# Nanobody variants against a DUF2249 protein

The target is a DUF2249 domain-containing protein from Bacillota.

Target sequence: MELDNRGLEPPEPMVRILTALKHLGDGEYILAHNDREPMFLYPRLDEMGYVYRAELQEDGSCLIAIRKPHGGETRP

Starting nanobody, numbered sequentially along its chain: QVQLVESGGGLVQVGGSLRLSCVVSGSVSNIKYMGWYRQAPGKRREMVADISRRGVAEYAGSVKGRFTISRDNAKKTSYLQMNNVKPEDTGVYYCRLLSRGNYWGQGTQVTVSS

The two are predicted to dock like this:
Amino acid sequence: MELDNRGLEPPEPMVRILTALKHLGDGEYILAHNDREPMFLYPRLDEMGYVYRAELQEDGSCLIAIRKPHGGETRP
Amino acid sequence: QVQLVESGGGLVQVGGSLRLSCVVSGSVSNIKYMGWYRQAPGKRREMVADISRRGVAEYAGSVKGRFTISRDNAKKTSYLQMNNVKPEDTGVYYCRLLSRGNYWGQGTQVTVSS
Repeated sequence: MELDNRGLEPPEPMVRILTALKHLGDGEYILAHNDREPMFLYPRLDEMGYVYRAELQEDGSCLIAIRKPHGGETRP
Repeated sequence: QVQLVESGGGLVQVGGSLRLSCVVSGSVSNIKYMGWYRQAPGKRREMVADISRRGVAEYAGSVKGRFTISRDNAKKTSYLQMNNVKPEDTGVYYCRLLSRGNYWGQGTQVTVSS
């Protein structure tokens, strides 16, 4: 599932990501594209037990891939 | 037409303090975020801090508690107060402005000497 959050003001990008996570199934992932690195989101994902990778782009935008952990996996 | 001018960079001793400023000139409206990024030699650019129009600041974990970002909306200026600097804070610091457009300054060197 892909979310383009560029141009949105807070809290809309976080709300859209968290809402999509409620419906995320095993083996599925969310790819979010934000205008900036979402520092408030990372502690929330850690607390909820999601696995994620964030990559800052050359223009300062950020791609964040989020999925459920595989059996026995713990987010580092 | 739109220019971001950084100032305040230079040499600072480990544990010292330095204040960076970024002044926006030219015609730009509705500045959603002003931010600071840095790049050390051989490394990728990383976010340091940014601040929304309403003053909500976010920080990279590596600088949280040591750096403070602020902005003056009337002057279209952002500030990065760097306290208790460490050798790993060395790099080129870039100002960023996010409005309808995405703008970058040319950077200012910060060198932390031991």

All structures and outcomes here are computational predictions, not laboratory measurements.

## CDR contacts with target Arg36 and Asp35

What does D50W/E58A do to the starting design, our first baseline? In the binder's CDR2, Asp50 and Glu58 both form salt bridges with target Arg36. Glu58 also hydrogen-bonds to the target's Met39 backbone and packs against Met39 and Phe40.

Result: The pair is predicted to be harmful, and no reliable binding pose emerges. Removing both negative partners of Arg36 is a likely cause.

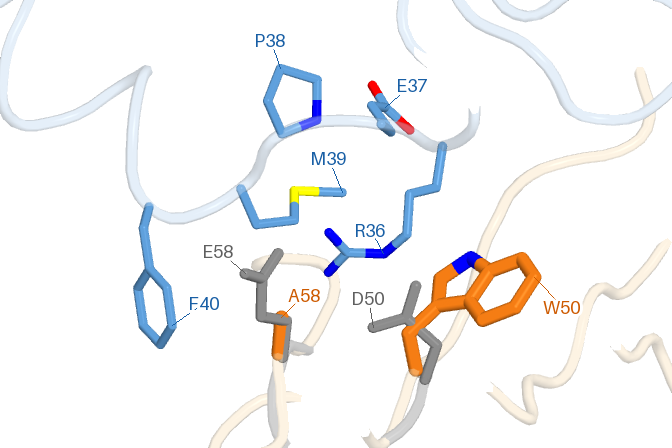
D50W/E58A is overlaid on the baseline pose near target Arg36, Met39 and Phe40, with old side chains gray, new ones orange and target residues blue. Here and below, any dashes link polar atoms that lie close in one sampled model; the text follows the consensus of the predictions, so the two can differ.

How does K32G/L98N/N102S fare? Lys32 in CDR1 grazes target Gly7 and Glu9. In CDR3, Leu98 rests against target Asp35, and Asn102 hydrogen-bonds to the backbone of target Asp59.

Result: These changes are predicted to be harmful, leaving the nanobody's placement uncertain. Losing a positive charge near an acidic surface may matter, as may losing the leucine's packing.

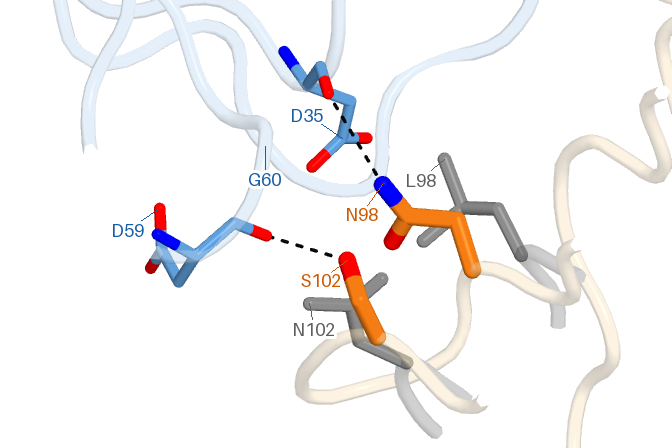
L98N and N102S are shown with target Asp35, Asp59 and Gly60.

What about D50I/A57V/Y59G, all in CDR2? Asp50 pairs with target Arg36, while Ala57 and Tyr59 only brush target Phe40 and Met39, respectively.

Result: This variant, too, is predicted to be harmful and has no dependable pose. Isoleucine cannot form a salt bridge, which makes it a suspect, though glycine could also loosen the backbone.

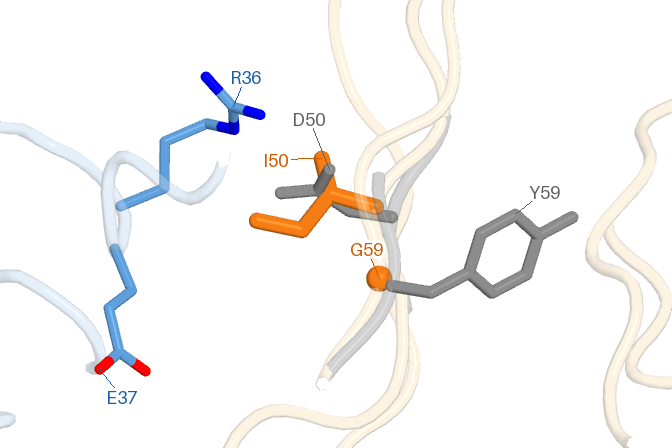
D50I and Y59G are overlaid on the baseline pose beside target Arg36 and Glu37.

What happens with two new tyrosines, A57Y/R96Y? Ala57 lightly touches target Phe40. Arg96 in CDR3 hydrogen-bonds to the backbones of target Asp35, Asp59 and Gly60, and packs on Gly60.

Result: The combination is predicted to be harmful, with no clear docking position. Arginine can donate hydrogen bonds to several backbone carbonyls at once, which tyrosine's lone hydroxyl probably cannot match.

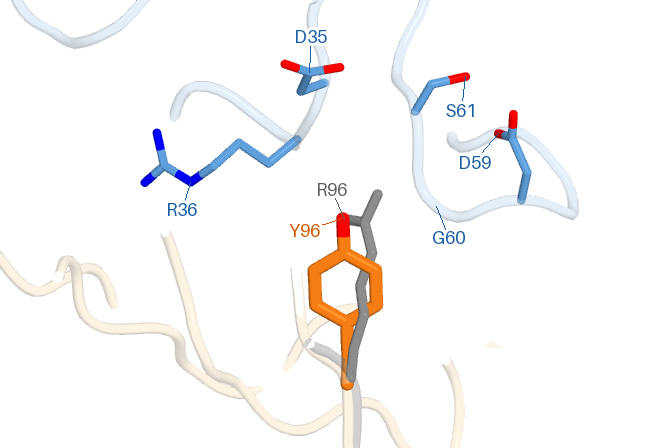
R96Y is overlaid on the baseline pose near target Asp35, Asp59 and Gly60.

Where does Y59F/L98I/N102S lead? The binder's Tyr59 sits at the fringe of target Met39, Leu98 packs on target Asp35, and Asn102 bonds to the target's Asp59 backbone.

Result: The set is predicted to be helpful and becomes the baseline. Phe59 still just brushes Met39, and Ile98 packs on both Asp35 and Arg36. Ser102 only grazes Asp59, and the binder's Tyr33 loses a hydrogen bond to Arg36. These contacts do not clearly explain the gain, but they show that Ser102 can be accommodated.

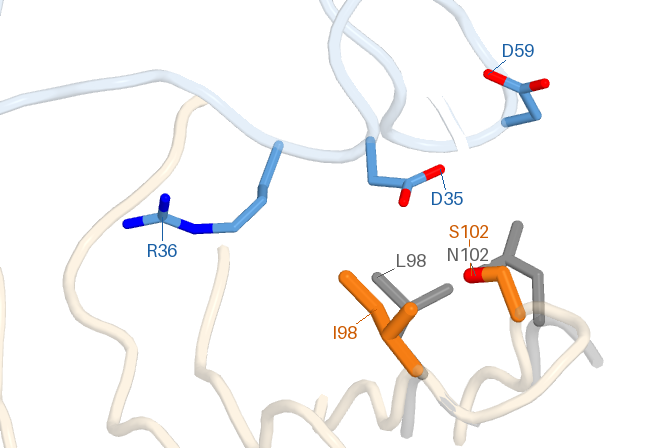
L98I and N102S are shown with target Asp35, Arg36 and Asp59.

## CDR1 and CDR2 facing target Glu9 and Arg36

How does K32R/E58Q compare? In this baseline, Lys32 hydrogen-bonds to the target's Gly7 backbone and packs on Glu9. The binder's Glu58 forms a salt bridge with target Arg36 and contacts Met39 and Phe40.

Result: Together the changes are predicted to be helpful, and both are carried forward. Arg32 packs on Gly7 and Glu9 and forms a salt bridge with target Asp35. Gln58 hydrogen-bonds to Arg36 and to the target's Glu37 and Met39 backbones, still packing on Met39 and Phe40. Elsewhere, binder Tyr33 regains its bond to Arg36 and Trp104 bonds to the target's Asp59 backbone, although Ile98 no longer packs on Arg36.

Glutamine can both donate and accept hydrogen bonds, and each change makes the binder better matched to nearby acidic residues. Either could account for the gain.

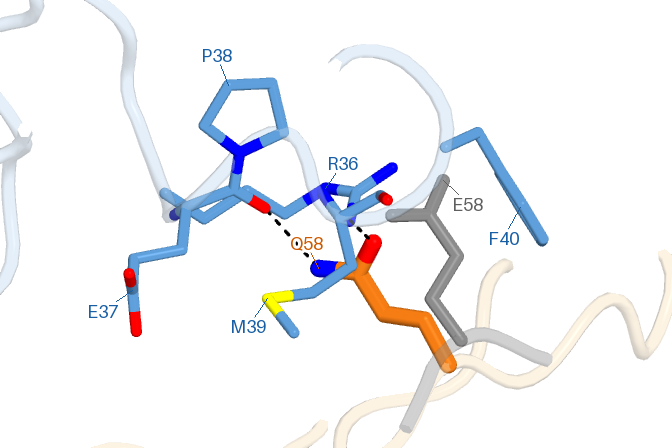
E58Q is shown beside target Arg36, Glu37, Met39 and Phe40.

What follows from R32D/D50G? Arg32 forms a salt bridge with target Asp35 and lies against Gly7 and Glu9, while Asp50 pairs with target Arg36.

Result: The variant is predicted to be very harmful, and its pose is unresolved. Asp32 would probably repel the target's acids, and Gly50 has no side chain to offer Arg36.

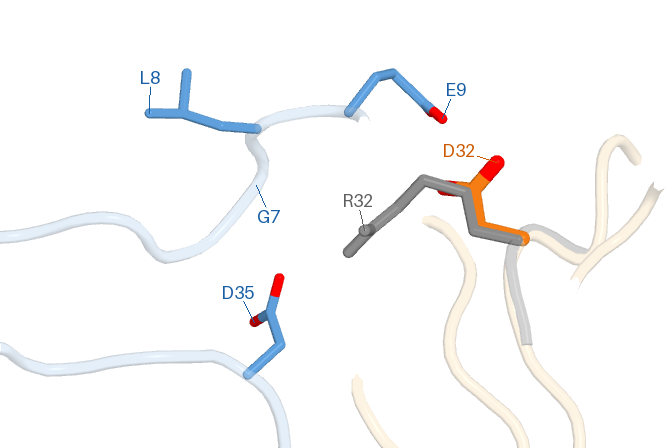
R32D is overlaid on the baseline pose near target Gly7, Glu9 and Asp35.

And the chemically closer changes R32H/D50E/R53K? Arg32, Asp50 and CDR2's Arg53 form salt bridges with target Asp35, Arg36 and Glu9, respectively.

Result: These are also predicted to be very harmful, with no trustworthy pose. Histidine is shorter than arginine and mostly neutral, and glutamate is longer than aspartate, so charge or reach may be at fault.

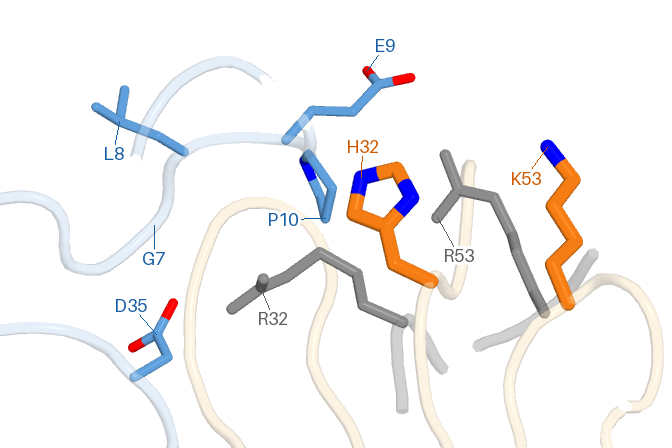
R32H and R53K are shown with target Gly7, Glu9 and Asp35.

What does R53K/I98L bring? Arg53 pairs with target Glu9, and Ile98, which returns to its original leucine, packs on target Asp35.

Result: The pair is predicted to be very helpful and forms the new baseline. Lys53 makes no lasting target contact, while Leu98 still packs on Asp35. In the binder's framework, Arg45 now packs on target Leu56, and Trp104 moves its backbone hydrogen bond from target Asp59 to target Glu58. Binder Tyr33 loses its packing on target Pro10.

Glu9 now pairs with Arg32, so the Arg53 salt bridge appears dispensable. A small shift of the whole nanobody may be involved, but the contacts do not explain so large a gain.

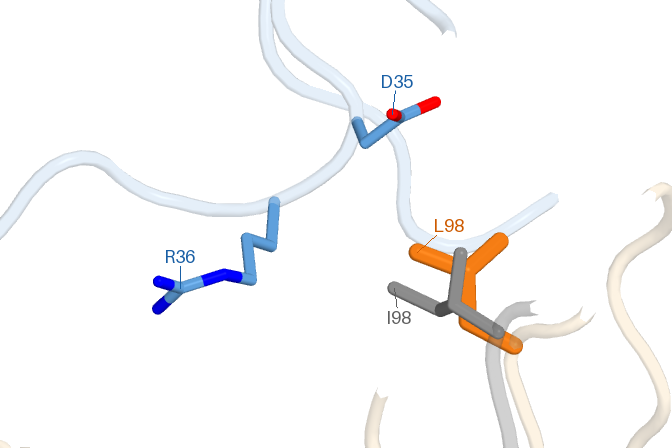
I98L is shown beside target Asp35 and Arg36.

## CDR3 and its neighbours around target Asp35 and Asp59

How does Y33E/R96Q turn out? Tyr33 in CDR1 both packs on and hydrogen-bonds to target Arg36. Arg96 bonds to the target backbone at Asp35, Asp59 and Gly60.

Result: The prediction is that this is very harmful, and no convincing complex forms. Glutamine probably lacks the reach and charge to replace Arg96, and losing the tyrosine ring may add to the cost.

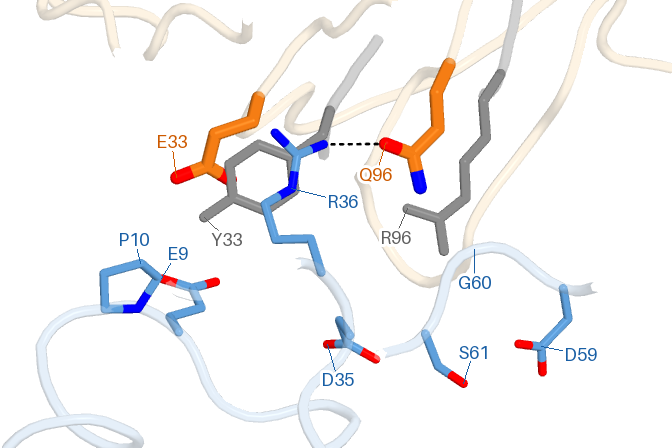
Y33E and R96Q are shown with target Asp35, Arg36, Asp59 and Gly60.

What about R96N/L98H, both in CDR3? Arg96 links the target's Asp35 backbone with that of Asp59 and Gly60, and Leu98 leans on Asp35.

Result: Again the changes are predicted to be very harmful, and the binding position is uncertain. Asparagine is likely too short to span those backbone sites, though the polar histidine ring may also fit poorly.

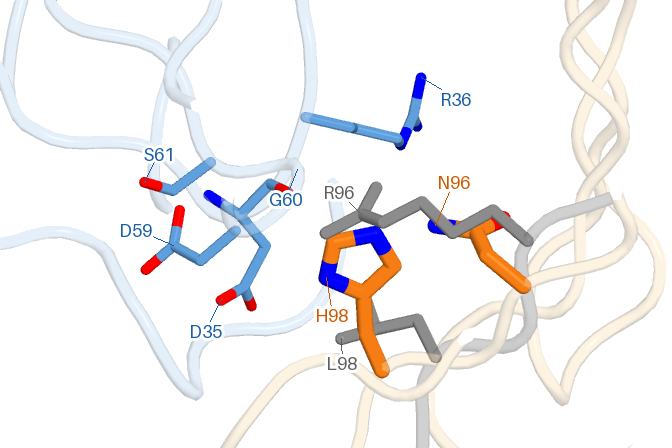
R96N and L98H are shown with target Asp35, Asp59 and Gly60.

What is the effect of L98G/S102I? Leu98 packs on target Asp35. In the current baseline, Ser102 rests on target Asp59 and hydrogen-bonds to its backbone.

Result: This pair is predicted to be very harmful and gives no credible pose, even with Arg96 intact. Glycine gives up the leucine's packing and isoleucine has no hydroxyl, so both contacts are plausibly weakened.

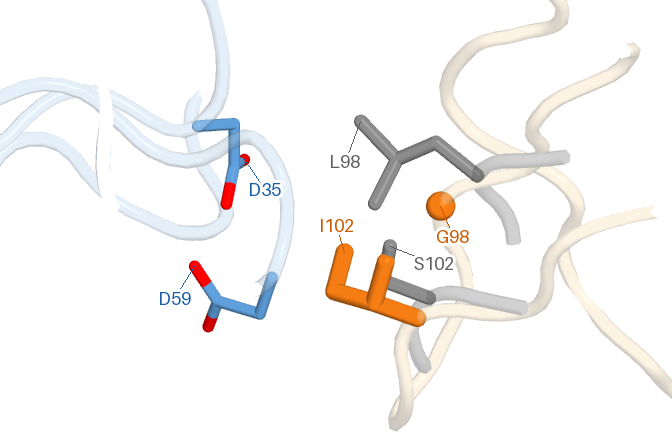
L98G and S102I are shown beside target Asp35 and Asp59.

How does Q58L/S102Y perform? Gln58 hydrogen-bonds to target Arg36 and the Glu37 and Met39 backbones, and packs on Met39 and Phe40. Ser102 bonds to the target's Asp59 backbone.

Result: The variant is predicted to be very harmful. Leu58 keeps the packing but none of the hydrogen bonds, and binder Tyr33 loses its bond to Arg36. Tyr102 gives up the backbone bond, instead bonding to target Asp35 and packing on Asp35, Asp59 and Ser61. Leu98 also reaches Arg36. The added contacts apparently cannot make up for the lost polar ones.

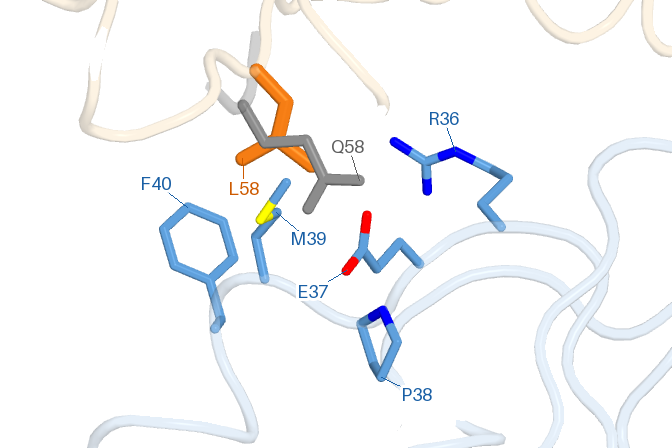
Q58L is shown with target Arg36, Glu37, Met39 and Phe40.

## Side chains around target Arg36, Met39 and Asp59

What comes of Y33E/D50N/F59V? Tyr33 packs on and hydrogen-bonds to target Arg36, Asp50 forms a salt bridge with it, and Phe59 skims target Met39.

Result: The trio is predicted to be very harmful. Glu33 takes over the salt bridge with Arg36, while Asn50 hardly touches Arg36 or Glu37, and Val59 still skims Met39. Binder Gln58 loses its bonds to target Arg36 and Glu37, Arg45 leaves target Leu56, and Arg32 ends up near the like-charged Arg36. Relocating the negative charge seems to unsettle the surrounding network.

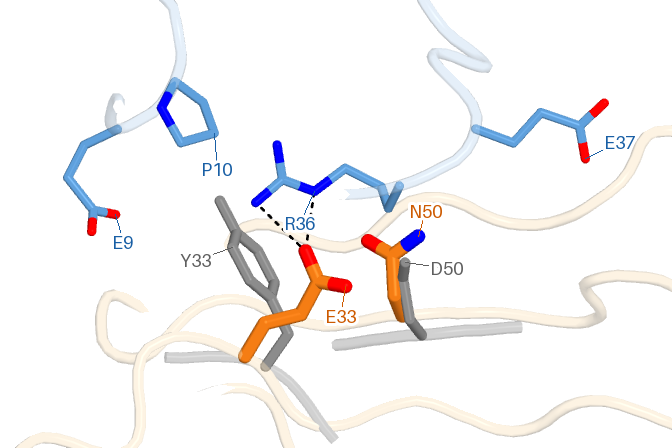
Y33E and D50N are shown with target Glu9, Arg36 and Glu37.

What happens with F59G/L98D? The binder's Phe59 has only slight contact with target Met39, and Leu98 lies against target Asp35.

Result: These changes are predicted to be very harmful. Gly59 remains at the edge of Met39, but Asp98 places a negative charge close to Asp35. Binder Arg32 also loses its packing on target Gly7 and its salt bridge with Glu9. Repulsion is a likely cause, although added flexibility from glycine cannot be excluded.

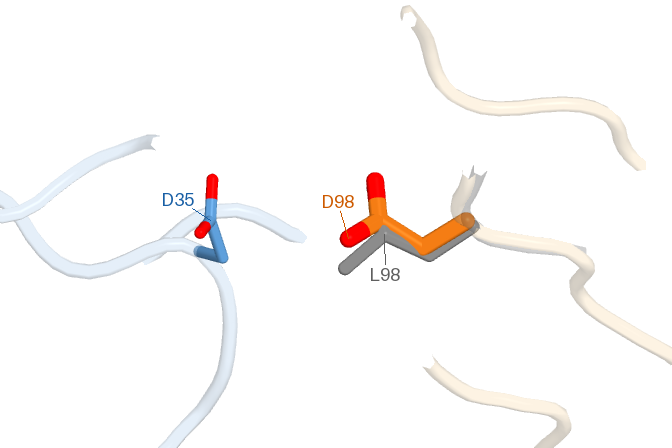
L98D is shown beside target Asp35.

What does Y33A/S102Q do? Tyr33 holds target Arg36 through packing and a hydrogen bond, and Ser102 bonds to the backbone of target Asp59.

Result: The combination is predicted to be very harmful, and the nanobody finds no well-defined position. Alanine removes the ring and hydroxyl that meet Arg36, and glutamine may be too long for the serine's place.

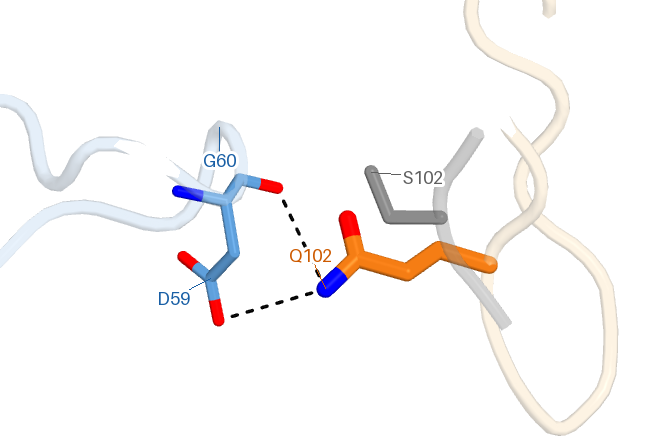
S102Q is shown with target Asp59 and Gly60.

## The interface as a whole

The best design carries K32R/R53K/E58Q/Y59F/N102S, with Leu98 as it began. These changes together are predicted to be very helpful relative to the start, and the modelled interface has moderate confidence.

Its sequence: QVQLVESGGGLVQVGGSLRLSCVVSGSVSNIRYMGWYRQAPGKRREMVADISKRGVAQFAGSVKGRFTISRDNAKKTSYLQMNNVKPEDTGVYYCRLLSRGSYWGQGTQVTVSS

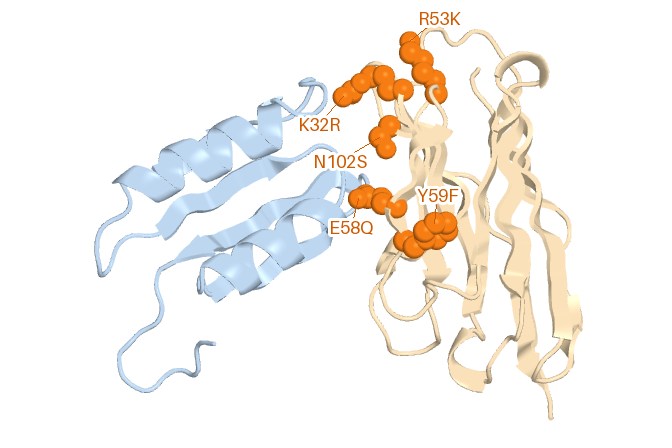
The final complex is shown with the target pale blue, the binder pale orange and side chains that differ from the start as orange spheres.

Every variant combines changes, so preferences at single positions remain inferences. Around target Arg36, the predictions favor an aromatic hydrogen-bonding residue at binder position 33, a short acid at 50, and an amide at 58 that also reaches the target's Glu37 and Met39 backbones. Tyr33, Asp50 and Gln58 fill these roles.

On the target's acidic surface, they favor long, positive side chains: Arg32 for Glu9 and Asp35, and Arg96 for the backbone at Asp35, Asp59 and Gly60. Nearby, they prefer nonpolar Leu98 against Asp35 and a small polar residue, Ser102, at Asp59. The binder's framework completes the site, with Tyr37 and Arg45 on target Leu56, Met47 on Met39, and Trp104 along target Glu58 to Gly60.

The predictions argue against acids at binder positions 32 and 98, replacing Tyr33, Asp50 or Arg96, and trading the hydrogen bonds at 58 and 102 for bulk or hydrophobic packing.